The target was an MmcQ/YjbR family DNA-binding protein from Actinomycetes: MATAQDVRTLALTLPRTEEALVRDQTKFRVGRIVYVALSRDERSMGFAFPREERVALIASEPEKYFMPVPSDERYNWVRVWLAPLDEDELTELVVGAWAMVVPKRLSADRLAQMEARARRDEPAAPVKEDGVGDD

The starting antibody Fv, numbered sequentially along each chain, was: VH: QVQLVQSGAEVKKPGASVKVSCKASGYISKYIVINWMRQAPGQGLEWMGWINLYNDSTTYADKFQGRVTFTLDTSISTAYMELSRLRSDDTAVYYCAREQILQSVGHLRKWGQGTLVTVSS VL: DVVMTQSPLSLPVTLGQPASISCRSSQSLLDSDGNNDLHWYLQKPGQSPQLLIYLASTRAWGVPDRFSGSGSGTDFTLKISRVEAEDVGVYYCMQSFRVPYTFGQGTKLEIK

Every structure and binding outcome here came from computation, and none from measurement.

The first variant combined heavy S29K with light Y54H, W61Y and S96E. Heavy Ser29 had hydrogen-bonded to target Glu92, and light Trp61 had lain against target Ala2, Asp6, Asp86, Glu87 and Leu90. Light Tyr54 and Ser96 had only grazed target Glu87 and Arg117, respectively. The predicted outcome was a large loss of affinity against the template, meaning the best design so far. No reliable pose emerged, so the cause stayed open.

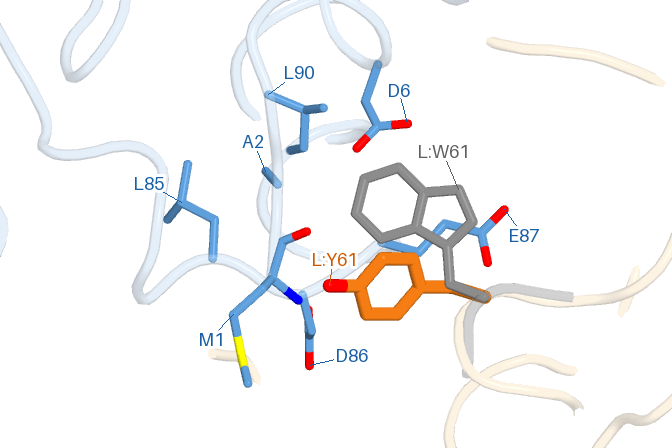
Light W61Y, laid onto the template's pose near target Asp6, Glu87 and Leu90, with the old side chain gray, the new one orange and target residues blue. In every panel, a dashed line is a polar contact in that particular model; a bond that most other predictions lack is treated as absent in the text.

Next came heavy L102Y and R109H with light A60R and W61D. Heavy Leu102 had nestled among target Val95, Trp98, Arg110 and Leu111, while heavy Arg109 had formed salt bridges with target Glu87 and Asp88. Both light residues had touched that Glu87, Ala60 only faintly. The template was predicted to remain the better binder. The variant could not be placed with confidence; an aspartate may have been unwelcome on so acidic a patch.

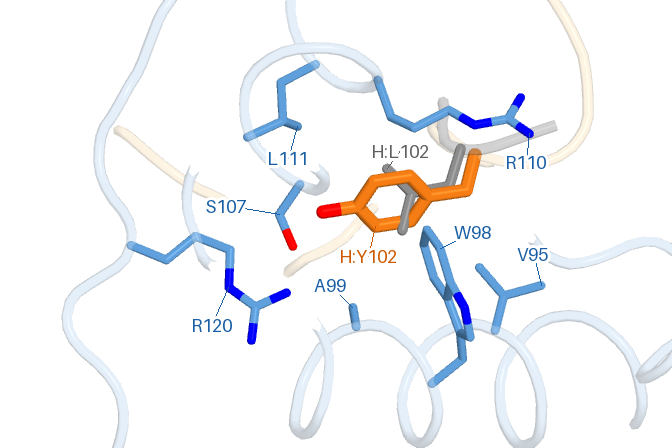
Heavy L102Y among target Val95, Trp98, Arg110 and Leu111.

Heavy Q100L, I101F and R109N then went in with light R98E. Heavy Gln100 had hydrogen-bonded to target Glu92, heavy Ile101 had leaned on target Leu111 and Met114, and light Arg98 had paired with target Asp121. Predicted binding deteriorated. With no dependable pose, the loss of both arginines' salt bridges was only one possible explanation.

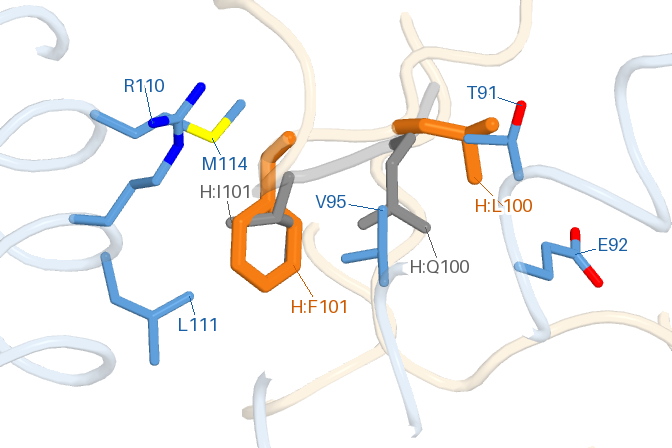
Heavy I101F and Q100L beside target Thr91, Glu92, Leu111 and Met114.

Light W61R, by itself, replaced the broad ring resting on target Ala2, Leu90 and the acids around them. When it was modeled, the complex was destabilized. The new contacts were uncertain, but the result suggested that a complementary charge could not substitute for the ring's packing.

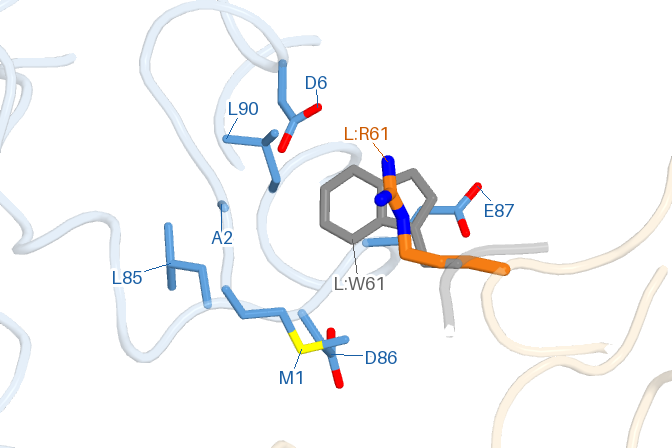
Light W61R near target Ala2, Asp6, Asp86 and Glu87.

Heavy I32D was paired with light D31G. Heavy Ile32 had just brushed target Glu92, and light Asp31 had made no lasting contact. The prediction classed the pair as strongly affinity-reducing. No trustworthy structure resulted, though a carboxylate beside that glutamate could have been repelled.

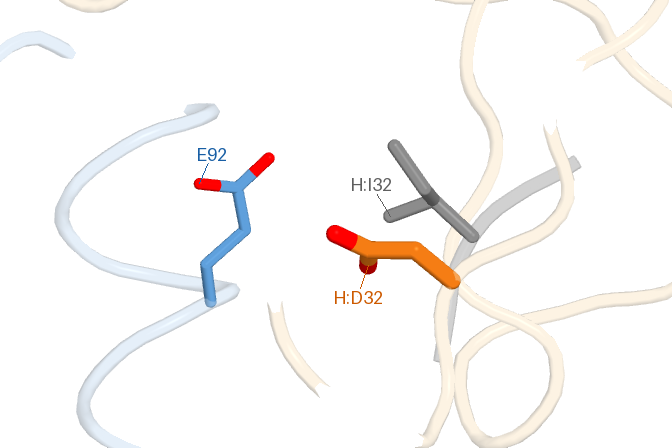
Heavy I32D next to target Glu92.

Another variant joined heavy R109Y to light D31F, putting aromatic rings in place of the arginine that bridged target Glu87 and Asp88 and of that unengaged aspartate. If tested, it was expected to come out behind the template. Its pose was unresolved, and the two changes could not be judged separately.

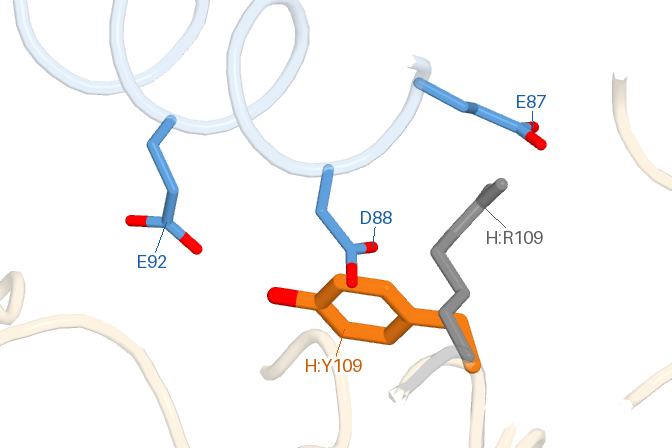
Heavy R109Y, laid onto the template's pose, with target Glu87, Asp88 and Glu92.

Light Y101W enlarged a tyrosine that had both rested against target Arg117 and hydrogen-bonded to it. The predicted outcome was a loss of affinity. There was no firm pose to inspect, but tryptophan lacks the hydroxyl and may have been too bulky there.

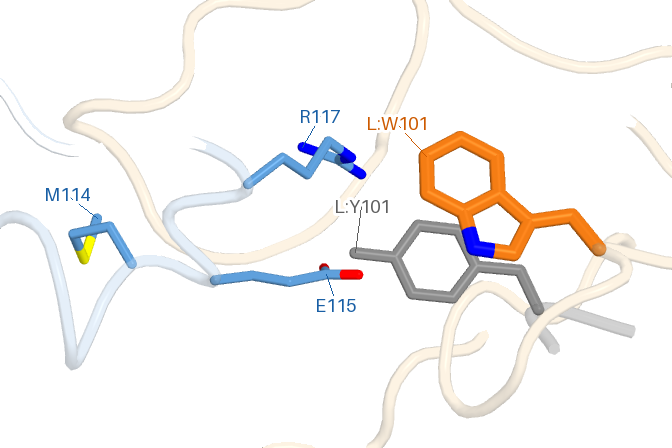
Light Y101W near target Met114, Glu115 and Arg117.

Light S96D put a negative charge where serine had lightly touched target Arg117. The template was predicted to be by far the better binder. No credible pose showed why. Perhaps the site had little room or water for a carboxylate, which would also fit the earlier variant carrying glutamate there. A nearby opposite charge was no guarantee of a useful salt bridge.

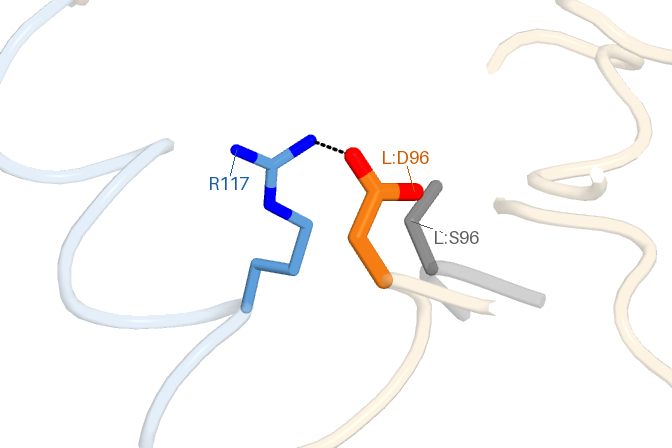
Light S96D beside target Arg117.

Heavy R109F, on its own, removed the salt bridges from that position to target Glu87 and Asp88. Predicted binding improved, and this variant became the template. The phenyl ring lay against the same two residues, while heavy Gln100 moved its hydrogen bonding from target Glu92 to Asp88. Exposed salt bridges often barely repay the cost of shedding water, so nonpolar cover may have been worth more. The more polar histidine, asparagine and tyrosine had been tried there only alongside other changes.

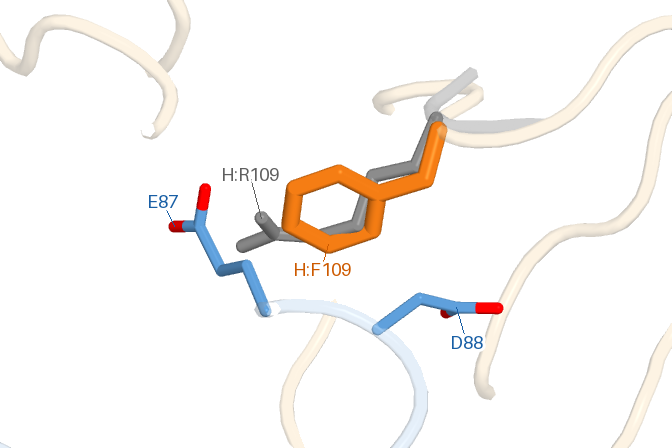
Heavy R109F with target Glu87 and Asp88.

On that template came heavy G26A, Y54R and F109H with light W61S. Heavy Gly26 had skimmed target Glu61, heavy Tyr54 had rested on target Leu111, and heavy Phe109 and light Trp61 had both covered target Glu87. The modeled complex was greatly destabilized. It gave no reliable pose, and replacing three large contacting rings plausibly cost too much packing.

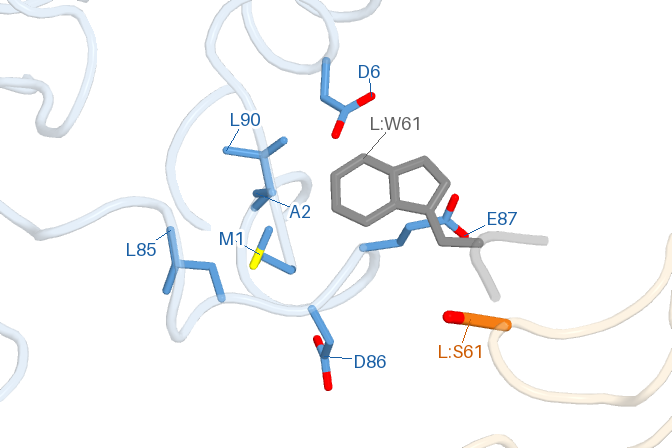
Light W61S near target Ala2, Asp86, Glu87 and Leu90.

Heavy Y54G alone stripped away the ring on target Leu111. It was classed computationally as affinity-reducing. Glycine made no persistent contact, and among other shifts, target Arg117 traded its salt bridge with heavy Glu99 for one with light Asp37. Lost packing and a looser loop were likely contributors.

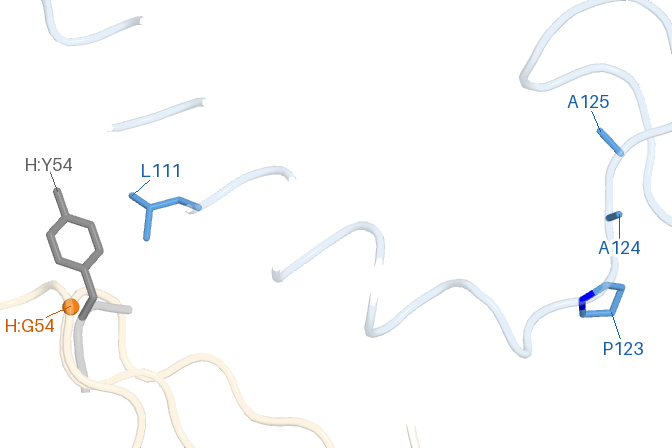
Heavy Y54G with target Leu111, Pro123, Ala124 and Ala125.

Heavy I101A and Q103L came together. Heavy Ile101 had contacted target Leu111 and Met114, and heavy Gln103 had contacted target Thr91 and Val95. In a test, this variant was expected to finish ahead of the template, and both changes were carried forward. The alanine scarcely reached the target, while the leucine stayed on target Thr91 and gained a hydrogen bond from its backbone to target Arg110. The loop may have settled more comfortably, though neither change could claim the credit alone.

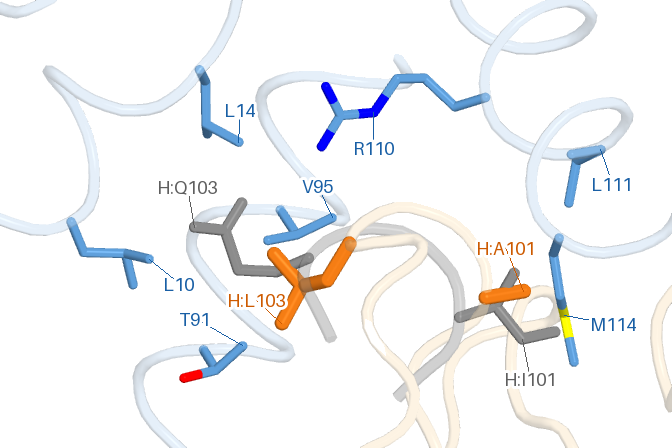
Heavy Q103L and I101A among target Thr91, Val95, Arg110, Leu111 and Met114.

The next variant carried heavy S29M, W50R, L102H and S104Y. Heavy Ser29 had by now only grazed target Glu92, heavy Trp50 had covered target Met114, and heavy Leu102 had met target Val95, Ser107 and Leu111. Heavy Ser104 had hydrogen-bonded to target Arg117 and the Met114 backbone. The prediction was a large loss of affinity. The pose was indeterminate, but polar groups may have suited those hydrophobic contacts poorly.

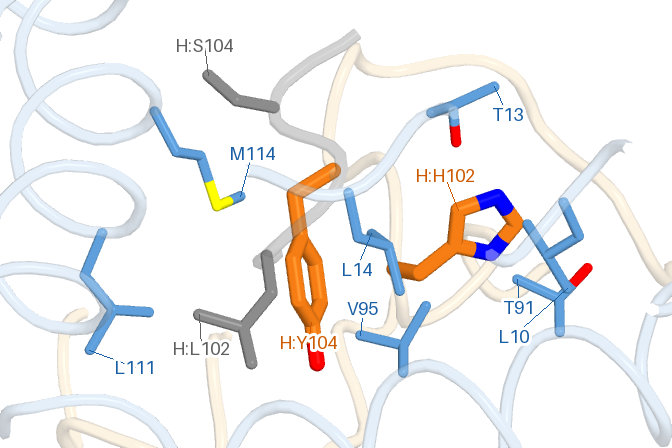
Heavy L102H and S104Y, laid onto the template's pose, near target Leu14, Val95, Leu111 and Met114.

Heavy S57R and L102W were combined with light V99W and P100Q. Heavy Ser57 had brushed target Glu115, and heavy Leu102 had sat on target Val95 and Leu111. Light Val99 had shared a backbone hydrogen bond with target Arg117, while light Pro100 had no steady partner. The template was predicted to bind far better. The new arginine bridged to target Glu115 and heavy Trp102 reached target Leu14 and Trp98, but the pose shifted. The light-chain backbone bond disappeared, as did heavy Tyr31 and Val33 packing on target Leu111 and Met114. The added bulk apparently bought local contacts at the expense of overall fit.

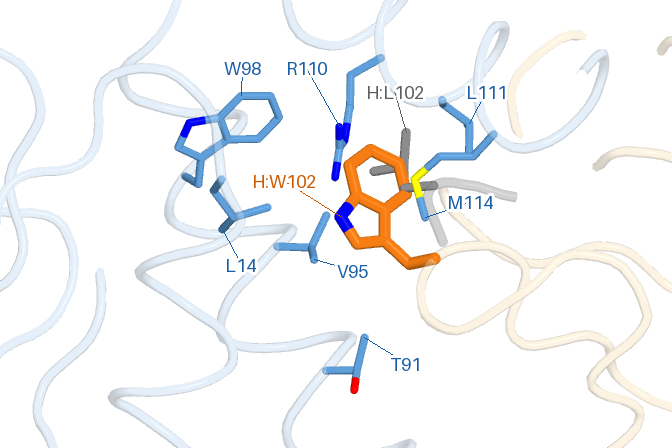
Heavy L102W, with the old binder laid onto the new pose, among target Leu14, Val95, Trp98 and Leu111.

Light W61P and R98F followed. The tryptophan had covered its usual patch, its backbone bonding to target Glu87, while the arginine had only skirted target Arg117, Arg119 and Glu122. Predicted binding deteriorated sharply. No convincing pose was found, but proline offers neither a broad ring nor a backbone NH, making it the likelier cause.

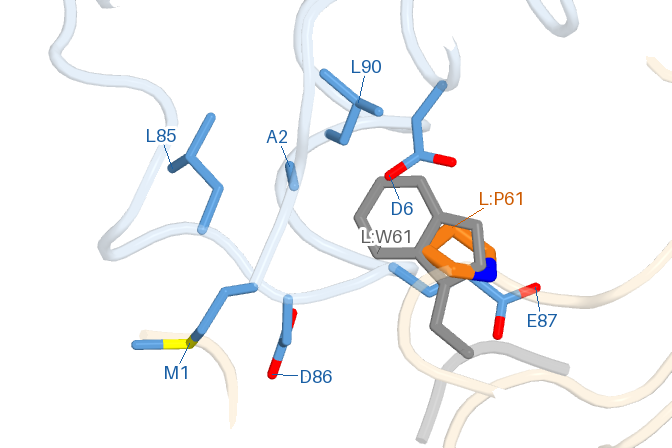
Light W61P near target Met1, Ala2, Glu87 and Leu90.

Heavy S29F, Q100L and S104N were then joined by light S96T. Heavy Ser29 had grazed target Glu92, and heavy Gln100 had hydrogen-bonded to it. Heavy Ser104 and light Ser96 had both bonded through their backbones to target Arg117. When these changes were modeled, the complex was stabilized, and all four entered the template.

Heavy Phe29 now reached target Phe49, Leu57, Glu92 and Leu93, and heavy Leu100 lay on target Thr91 and Glu92. Heavy Asn104 kept the serine's bonds and added side-chain hydrogen bonds to target Gln113 and Arg117, while light Thr96 made little contact. Hydrophobic burial and extra hydrogen bonding probably helped, though their shares were unknown.

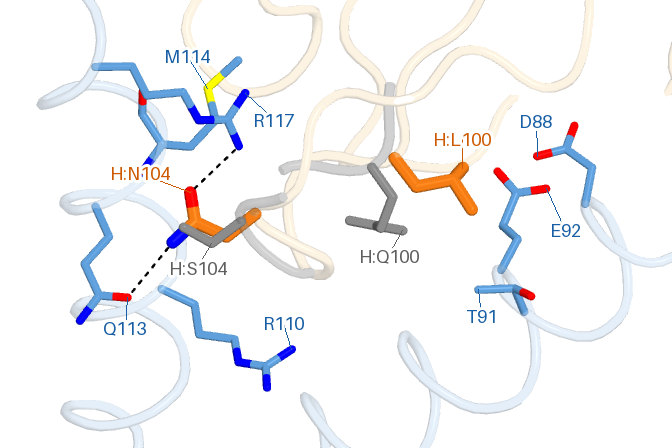
Heavy S104N and Q100L with target Thr91, Glu92, Gln113 and Arg117.

Heavy S57T and F109Y added a methyl to a serine now hydrogen-bonded to target Glu115, and a hydroxyl to the ring on target Glu87 and Asp88. The prediction rated the pair strongly affinity-reducing. The threonine lost its contact, and the tyrosine left target Glu87 and bonded to Glu92. Heavy Tyr54 also lost a hydrogen bond to target Glu115. Either small addition could have upset a close fit.

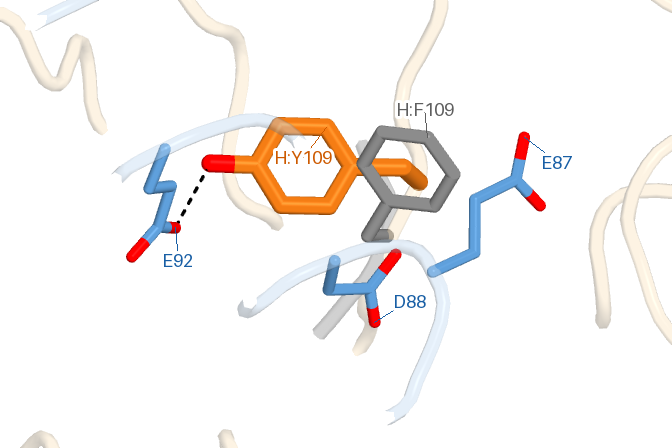
Heavy F109Y beside target Glu87, Asp88 and Glu92.

The best design overall, predicted to bind far better than the start and with a confidently modeled interface, carried heavy S29F, Q100L, I101A, Q103L, S104N and R109F with light S96T: VH: QVQLVQSGAEVKKPGASVKVSCKASGYIFKYIVINWMRQAPGQGLEWMGWINLYNDSTTYADKFQGRVTFTLDTSISTAYMELSRLRSDDTAVYYCARELALLNVGHLFKWGQGTLVTVSS VL: DVVMTQSPLSLPVTLGQPASISCRSSQSLLDSDGNNDLHWYLQKPGQSPQLLIYLASTRAWGVPDRFSGSGSGTDFTLKISRVEAEDVGVYYCMQTFRVPYTFGQGTKLEIK

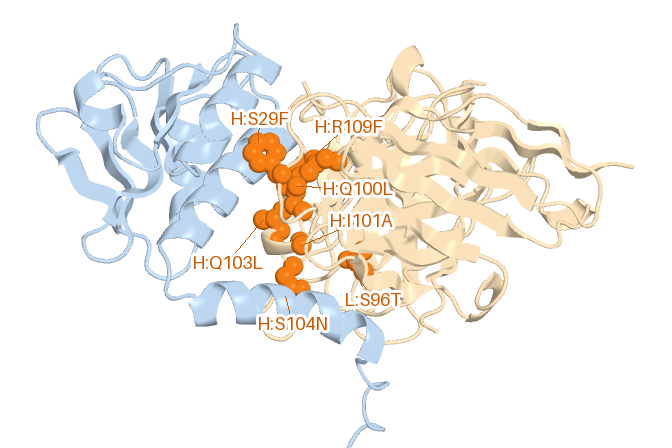
The whole final complex, with the target pale blue, the binder pale orange and side chains that differ from the start as orange spheres.

So what did this target want? The predictions favored nonpolar packing, even around its acidic residues. That meant tryptophan at light 61 over target Ala2, Glu87 and Leu90, phenylalanine at heavy 109 on target Glu87 and Asp88, and aromatics at heavy 27 and 29 against target Phe49 and Leu57. Leucines at heavy 100, 102 and 103, with a small residue at 101, covered target Thr91, Val95 and Leu111, while heavy Trp50 and Tyr54 met target Met114 and Leu111.

Around target Gln113, Glu115 and Arg117, the predictions favored well-placed polar groups: asparagine at heavy 104, serine at heavy 57, glutamate at heavy 99 and tyrosine at light 101. They disfavored replacing light Trp61 or Tyr101, removing the heavy Tyr54 ring, and putting an acid at light 96. On the weaker evidence of combined changes, they also argued against an acid at heavy 32, polar replacements for heavy Phe109, and extra bulk at heavy 57 or 102.